# Editing a nanobody against an HTH arsR-type domain-containing protein

The target was an HTH arsR-type domain-containing protein from Pseudomonadota.

Target sequence: MEFYVDIDLASTGFAAVGSSPRLQVLTLLVRSGEAGLTTGDIQQKLGIPASTLTHHLKHLADGNIIKQVKQGRAVFNIANYDHLHALADFLLNECCVDALPETEV

Starting nanobody, numbered sequentially along its chain: ELQLVESGGGLVQAGGSLTVSCAASGFTIEVATMGWSRQAPGKERELVAAINSVGQTAYADTVKGRFTISRDNAKNTLYLQMNSLKPEDTAMYYCAKARYYGGIRVDYWGQGTQVTVSG

Structure prediction before any mutation:
């Protein structure tokens, strides 16, 4: 049993991380673990304008790269670790499939 | 502390329907890979349904088209709707928290809820 990541879902995810500023935000969130960070926490750490950060977070969320989760009155930004692994597997599972015959083991 | 508490099991006639629930605490199910496994007497535990953090679902062939996994993120609760139940669906049903790393790997199980299909 596996989740299928089709090329459209994969493309949306890779497009979301396809900028240096969004990768900087993502890297910070990946390092923070399952607790994530508030938008204010990220802004304080990166020193970028609030409106710019909100735009980056929306792009990342639309690409399923992060989740924005309410916990009480706070909204936390949390890296989507499992989807990041699935995107990596999408690329790596396509590696060399036409160049080498699959060996049955 | 991470906890998975299943409920809603019971006795149901063949062809009937039942929904089991899993209340999760200690983590946010919205950002996790979650699943339902079952274990019939004398058999190994098998993963029958899973849902990932982007809302994709996957099913074992033996339940595909009859079972539906879903979640309520506001209640941090996972569900399994089981329709067209068969005697061979009789098992202990376990809520599972998993990781996706080269496939689905279950890290945690709940205590389970018994589903018994008669007829």
């Amino acid at each position: 049993m596996e989740f299928y990541v089709d090329i459209d879902l994969a493309s949306t995810g890779f497009a979301a991380v396809g900028s240096s500023p969004r990768l900087q935000v993502l890297t910070l969130l990946v390092r923070s673990g399952e607790a994530g960070l508030t938008t204010g926490d990220i802004q304080q750490k990166l020193g970028i304008p609030a409106s710019t950060l909100t735009h980056h977070l929306k792009h990342l969320a639309d690409g399923n790269i992060i989740k924005q989760v309410k916990q009480g009155r706070a909204v936390f930004n949390i890296a989507n670790y499992d989807h990041l692994h699935a995107l990596a597997d999408f690329l790596l599972n396509e590696c060399c499939v036409d160049a080498l015959p699959e060996t049955e083991v | 502390e991470l906890q998975l508490v299943e409920s809603g099991g019971g006795l149901v006639q063949a062809g009937g329907s039942l929904t089991v629930s899993c209340a999760a605490s200690g983590f946010t199910i919205e950002v996790a890979t979650m699943g339902w496994s079952r274990q019939a007497p004398g058999k190994e535990r098998e993963l029958v349904a899973a849902i990932n953090s982007v809302g994709q679902t996957a099913y074992a062939d033996t339940v595909k088209g009859r079972f539906t996994i879903s979640r309520d993120n506001a209640k941090n609760t996972l569900y399994l709707q089981m329709n067209s139940l068969k005697p061979e669906d009789t098992a202990m049903y376990y809520c599972a928290k998993a990781r996706y790393y080269g496939g689905i790997r279950v890290d945690y199980w709940g205590q389970g809820t018994q589903v018994t299909v008669s007829g």

All structures and binding outcomes here were predicted by computation, and none was measured in an assay.

## Step 1: T28P and A58Q

The predicted affinity of the T28P/A58Q variant came out ahead of the starting design's. In CDR1, Pro28 rested against target Val69, as threonine had. In CDR2, Gln58 kept alanine's contacts with target Met1 and Phe3 and also reached Glu2, hydrogen-bonding to its backbone. The binder's Tyr100 traded packing against target Asp82 and Ala86 for contact with Glu2 and a hydrogen bond to the Phe3 backbone. A better grip on the target's N-terminus may explain the gain, though neither edit was tested alone. Both were carried forward.

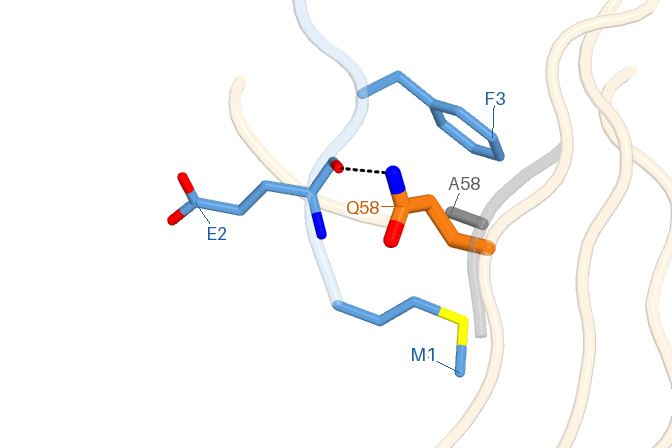
A58Q, with the old side chain in gray, the new one in orange, and target Met1, Glu2 and Phe3 in blue. Dashes in these pictures mark polar contacts in a single prediction; the text counts only contacts that most of the models share.

## Step 2: N52H and R99K

N52H with R99K was predicted to make the nanobody far less potent at binding than the best design so far. Asn52 in CDR2 had lain against target Phe3, while Arg99 in CDR3 had only grazed target Asp82. The variant could not be placed reliably on the target, leaving the cause unclear, and it was dropped.

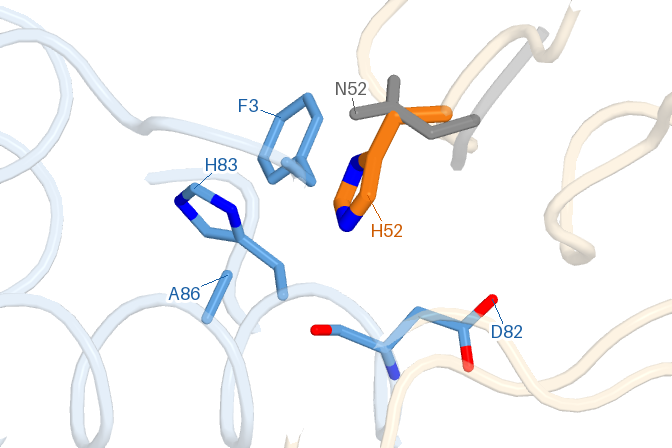
N52H with target Phe3, Asp82, His83 and Ala86.

## Step 3: Y100N

Carrying Y100N, the nanobody was expected to bind about as well as the best design so far. Asparagine at this CDR3 position lost tyrosine's contacts with target Glu2 and Phe3, but its backbone still hydrogen-bonded to target Asp82. This suggested that the aromatic ring contributed less than its contacts implied. Tyrosine stayed.

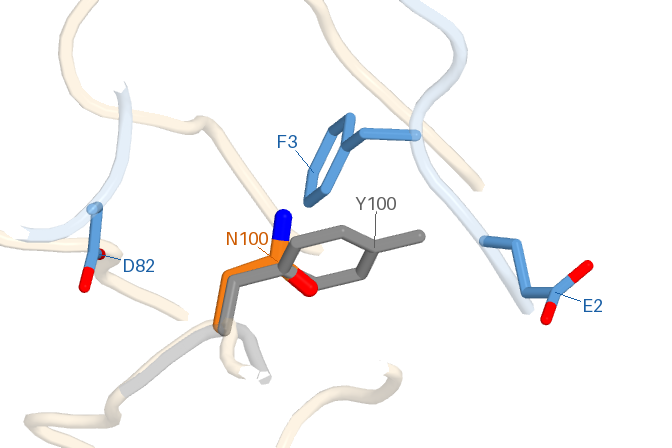
Y100N with target Glu2, Phe3 and Asp82.

## Step 4: Q56V and Y100K

With Q56V and Y100K, the modelled hold on the target loosened sharply relative to the best design so far. No dependable binding geometry emerged. Gln56 in CDR2 had touched target Phe3 and hydrogen-bonded to the Tyr4 backbone, a bond that a valine side chain cannot make. The new charge at binder position 100 could also have been responsible, and neither edit was kept.

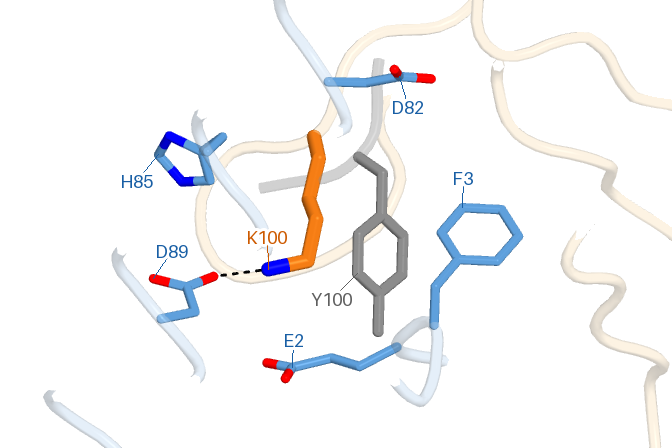
Y100K with target Glu2, Phe3, Asp82, His85 and Asp89.

## Step 5: S53E and K97N

The S53E/K97N variant, built from the best design so far, was computed to be much the weaker binder. Ser53 in CDR2 had hydrogen-bonded to target Lys67 and Asn80, whereas Lys97 in CDR3 had scarcely reached target Glu34. A longer, acidic side chain may have fitted poorly near target Asp82, but the variant's placement was too uncertain to tell. It was discarded.

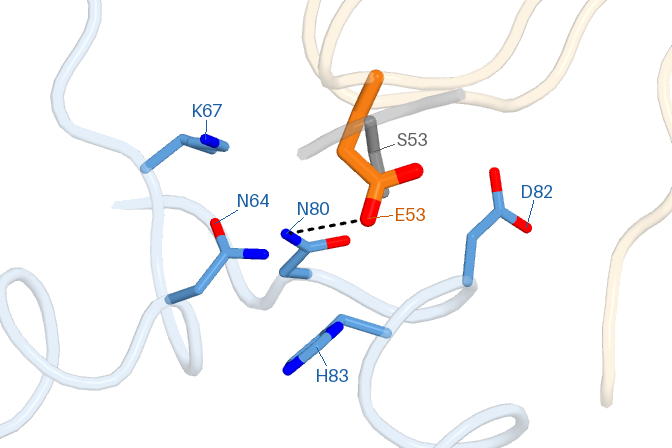
S53E with target Asn64, Lys67, Asn80, Asp82 and His83.

## Step 6: Y101R

With Y101R, the nanobody ranked above the best design so far in predicted binding. Tyrosine at this CDR3 position had simply leaned on target His85. Arginine kept that contact, added a hydrogen bond to it and formed a salt bridge with target Asp82. Its long, positively charged side chain probably suited a helix offering both a carboxylate and a histidine. The edit was carried forward.

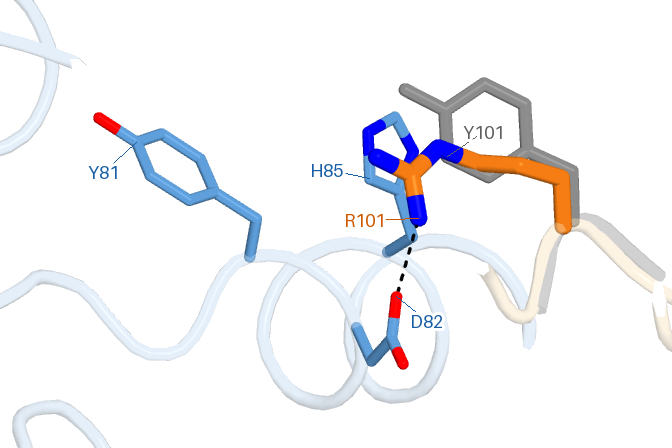
Y101R with target Tyr81, Asp82 and His85.

## Step 7: V31A and Q58A

The computed affinity of the V31A/Q58A variant fell behind that of the best design so far. Val31 in CDR1 had touched target Lys67 and Ile78, but the smaller alanine reached only Lys67. Binder Ala58 lost the hydrogen bond to the target's Glu2 backbone. Either shortening could have mattered, and neither was kept.

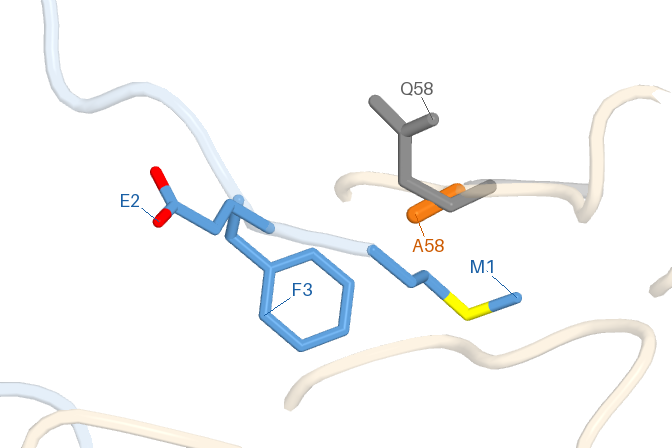
Q58A with target Met1, Glu2 and Phe3.

## Step 8: Q58A and R101L

Q58A with R101L left the nanobody, by prediction, far less potent at binding than the best design so far. Leucine still lay against target His85, but being nonpolar, it could neither hydrogen-bond to it nor pair with target Asp82. The bond from binder position 58 to target Glu2 disappeared again. These polar losses plausibly added up, and the variant was set aside.

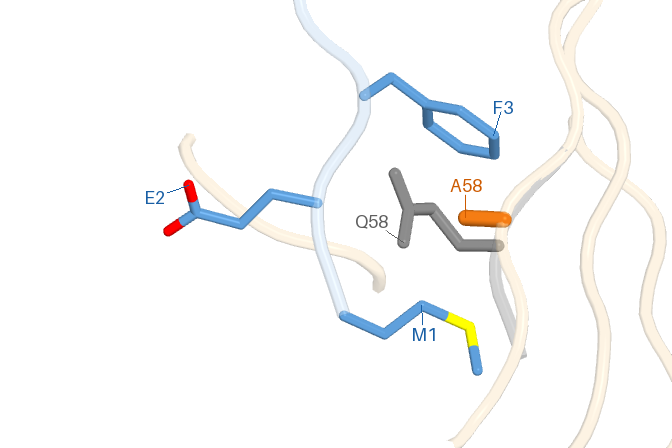
Q58A beside target Met1, Glu2 and Phe3.

## Step 9: Q58R and R101I

Carrying Q58R and R101I, the nanobody was expected to be a far weaker binder than the best design so far. Its Arg58 preserved the contacts with target Met1, Phe3 and the Glu2 backbone, while its Ile101 retained only the packing against target His85. That pointed toward position 101, although a cost from the new charge at 58 could not be excluded. Both edits were dropped.

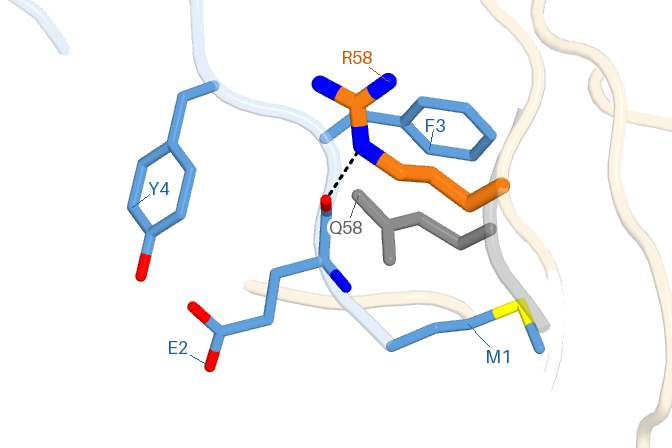
Q58R with target Met1, Glu2, Phe3 and Tyr4.

## Step 10: Q58A and R101Y

With Q58A and R101Y, the predicted hold became much looser than that of the best design so far. Restoring these starting residues removed their hydrogen bonds to target Glu2 and His85 and the salt bridge to Asp82. Binder Val31 also lost touch with target Ile78. The remaining packing apparently could not compensate, so Gln58 and Arg101 stayed.

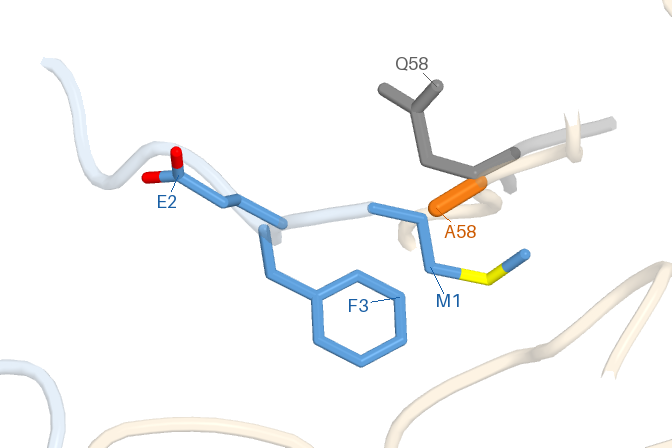
Q58A near the target's Met1, Glu2 and Phe3.

## Step 11: Y59R

The Y59R variant was modelled as neither clearly stronger nor weaker in binding than the best design so far. Tyrosine and arginine at this CDR2 position each only brushed target Met1, which probably explained why adding a charge mattered so little. The edit was not adopted.

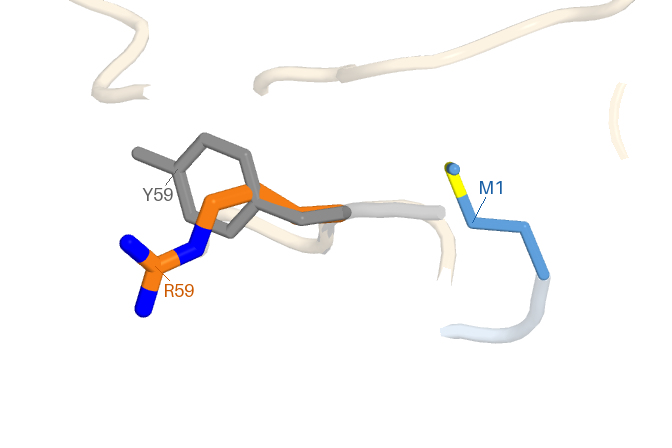
Y59R with target Met1.

## Step 12: S53T and Y59M

With S53T and Y59M, the nanobody placed above the best design so far in predicted binding. Its Thr53 kept serine's hydrogen bonds to target Lys67 and Asn80 and, with an extra methyl group, also pressed against target Asp82. Its Met59 remained at the fringe, near target Met1. Threonine was the likelier contributor, but no variant isolated it. Both edits were carried forward.

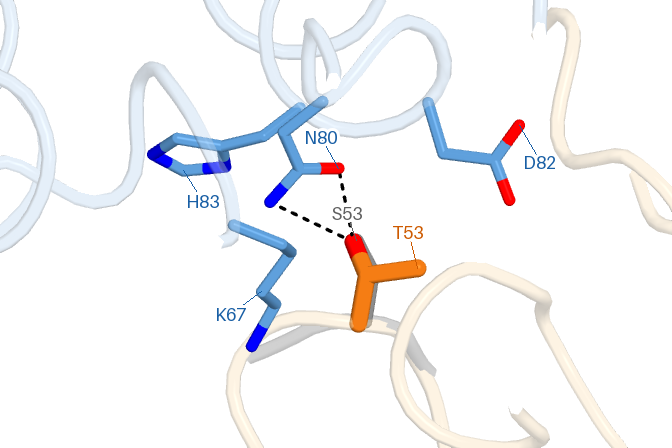
S53T with target Lys67, Asn80, Asp82 and His83.

## Step 13: T33K and Q56V

The predicted affinity of the T33K/Q56V variant came out far behind that of the best design so far. Thr33 in CDR1 had hydrogen-bonded to target Asp82 through backbone and side chain, a close fit that lysine may have been too long to keep despite its complementary charge. As in step 4, which also included Q56V, no reliable complex emerged, so either edit could have been at fault. Neither was kept.

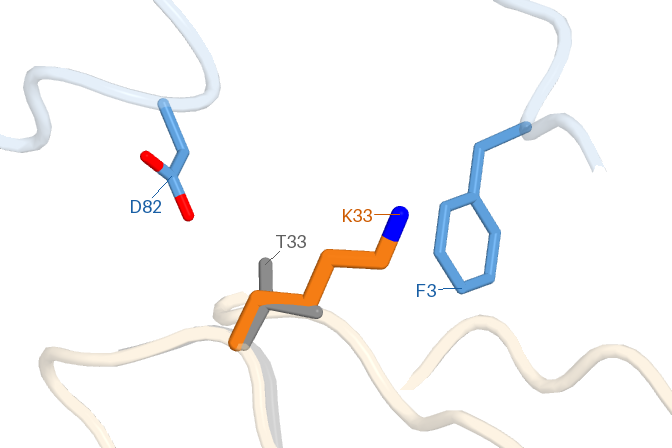
T33K, with the variant laid onto the earlier design's pose, beside target Phe3 and Asp82.

## Step 14: V31Q

V31Q was predicted to render the nanobody far less potent at binding than the best design so far. Gln31 gained hydrogen bonds with target Lys67 and the Gln68 backbone but lost contact with Ile78. Binder Thr53 also lost its bond to target Lys67 and its packing against Asp82. The new hydrogen bonds apparently did not repay the loss of a hydrophobic contact and the disturbance next door. Valine stayed.

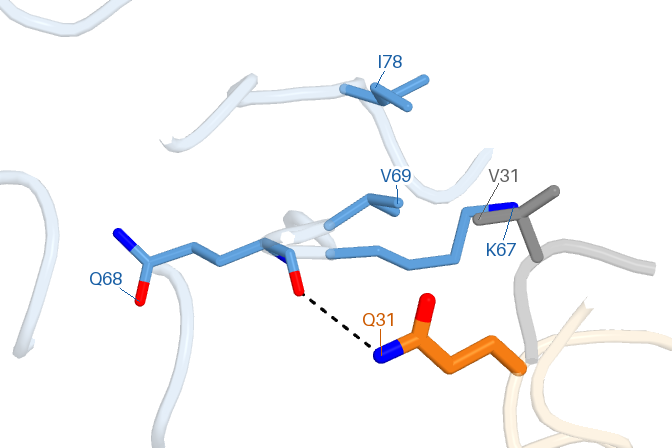
V31Q with target Lys67, Gln68, Val69 and Ile78.

## Step 15: R99I and R101N

Carrying R99I and R101N, the nanobody was computed to bind far more weakly than the best design so far. Its position 99 stayed marginal, while Asn101 touched target His85 without the hydrogen bond or the salt bridge to Asp82. Removing both positive charges near that aspartate may have compounded the loss. The variant was discarded.

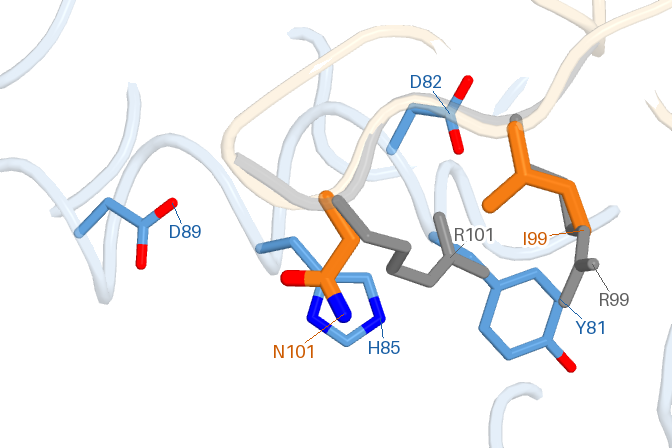
R101N and R99I with target Tyr81, Asp82, His85 and Asp89.

## Step 16: V31F and N52Y

With V31F and N52Y, the modelled hold slackened greatly compared with the best design so far. Binder Phe31 gained a backbone hydrogen bond to target Lys67 and met Val69 instead of Ile78, while binder Pro28 and Glu30 lost their own contacts with Val69. Tyr52 lay against target Phe3, as asparagine had. The bulky rings may have displaced their neighbours, though their effects were not separated. Neither was kept.

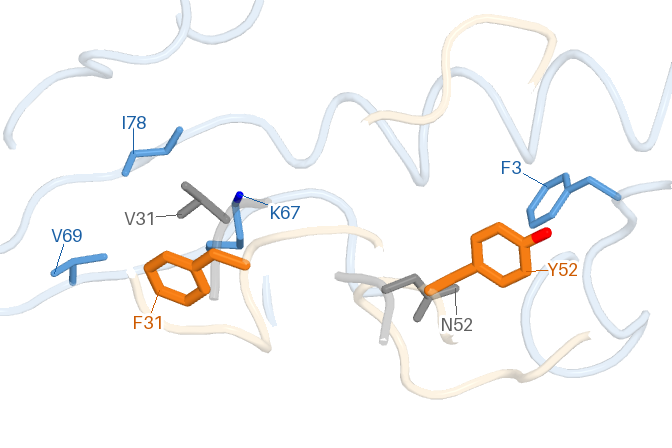
V31F and N52Y with target Phe3, Lys67, Val69 and Ile78.

## Step 17: R101Q

With R101Q, the nanobody ranked below the best design so far in predicted binding. Glutamine still rested on target His85 but lost the hydrogen bond to it and the salt bridge to target Asp82. This lone edit suggested that polarity could not replace arginine's charge and reach, and arginine stayed.

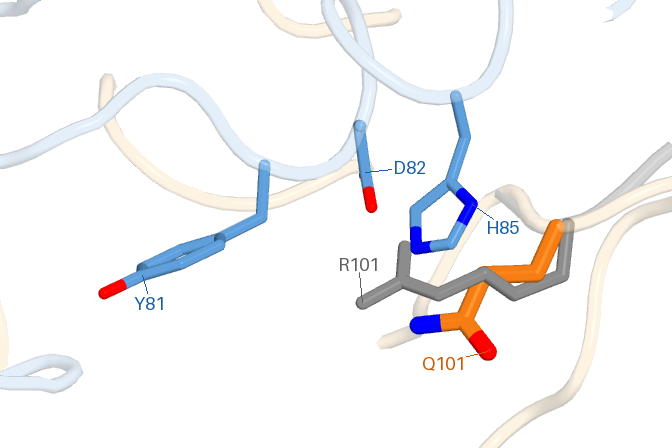
R101Q with target Tyr81, Asp82 and His85.

## The final design

The best design overall came from step 12 and carried T28P, S53T, A58Q, Y59M and Y101R. It was predicted to bind far better than the starting nanobody, with a confidently modelled interface.

Final sequence: ELQLVESGGGLVQAGGSLTVSCAASGFPIEVATMGWSRQAPGKERELVAAINTVGQTQMADTVKGRFTISRDNAKNTLYLQMNSLKPEDTAMYYCAKARYRGGIRVDYWGQGTQVTVSG

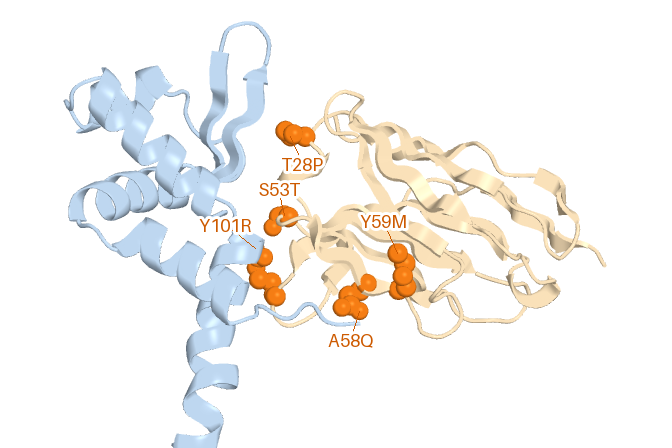
The whole final complex, with the target in pale blue, the binder in pale orange and the side chains that differ from the start as orange spheres.

## What this target wanted from a binder

The predictions favored polar partners around target Asp82 and His85. Arginine at binder position 101 had the clearest support, since every variant that replaced it fared worse. The binder's Thr33, Thr53 and Tyr100 backbone also met Asp82, and small hydroxyl-bearing side chains appeared to suit positions 33 and 53.

At the target's N-terminus, the favored designs used Gln56 and Gln58 to hydrogen-bond to the backbone, while binder Leu47, Ala50, Asn52 and Ile104 packed around target Met1 and Phe3. The evidence for these glutamines came only from paired edits. Against target Lys67 and Ile78, the predictions favored a compact, hydrophobic valine at binder position 31. Positions 59 and 100 looked more tolerant, accepting arginine and asparagine respectively.

The predictions argued against neutral residues at binder position 101 and glutamine at 31. Less directly, they disfavored alanine or phenylalanine at 31, long charged side chains at 33 and 53, rings at 52, valine at 56 and alanine at 58. Overall, they favored edits that added a contact while keeping those the position already made.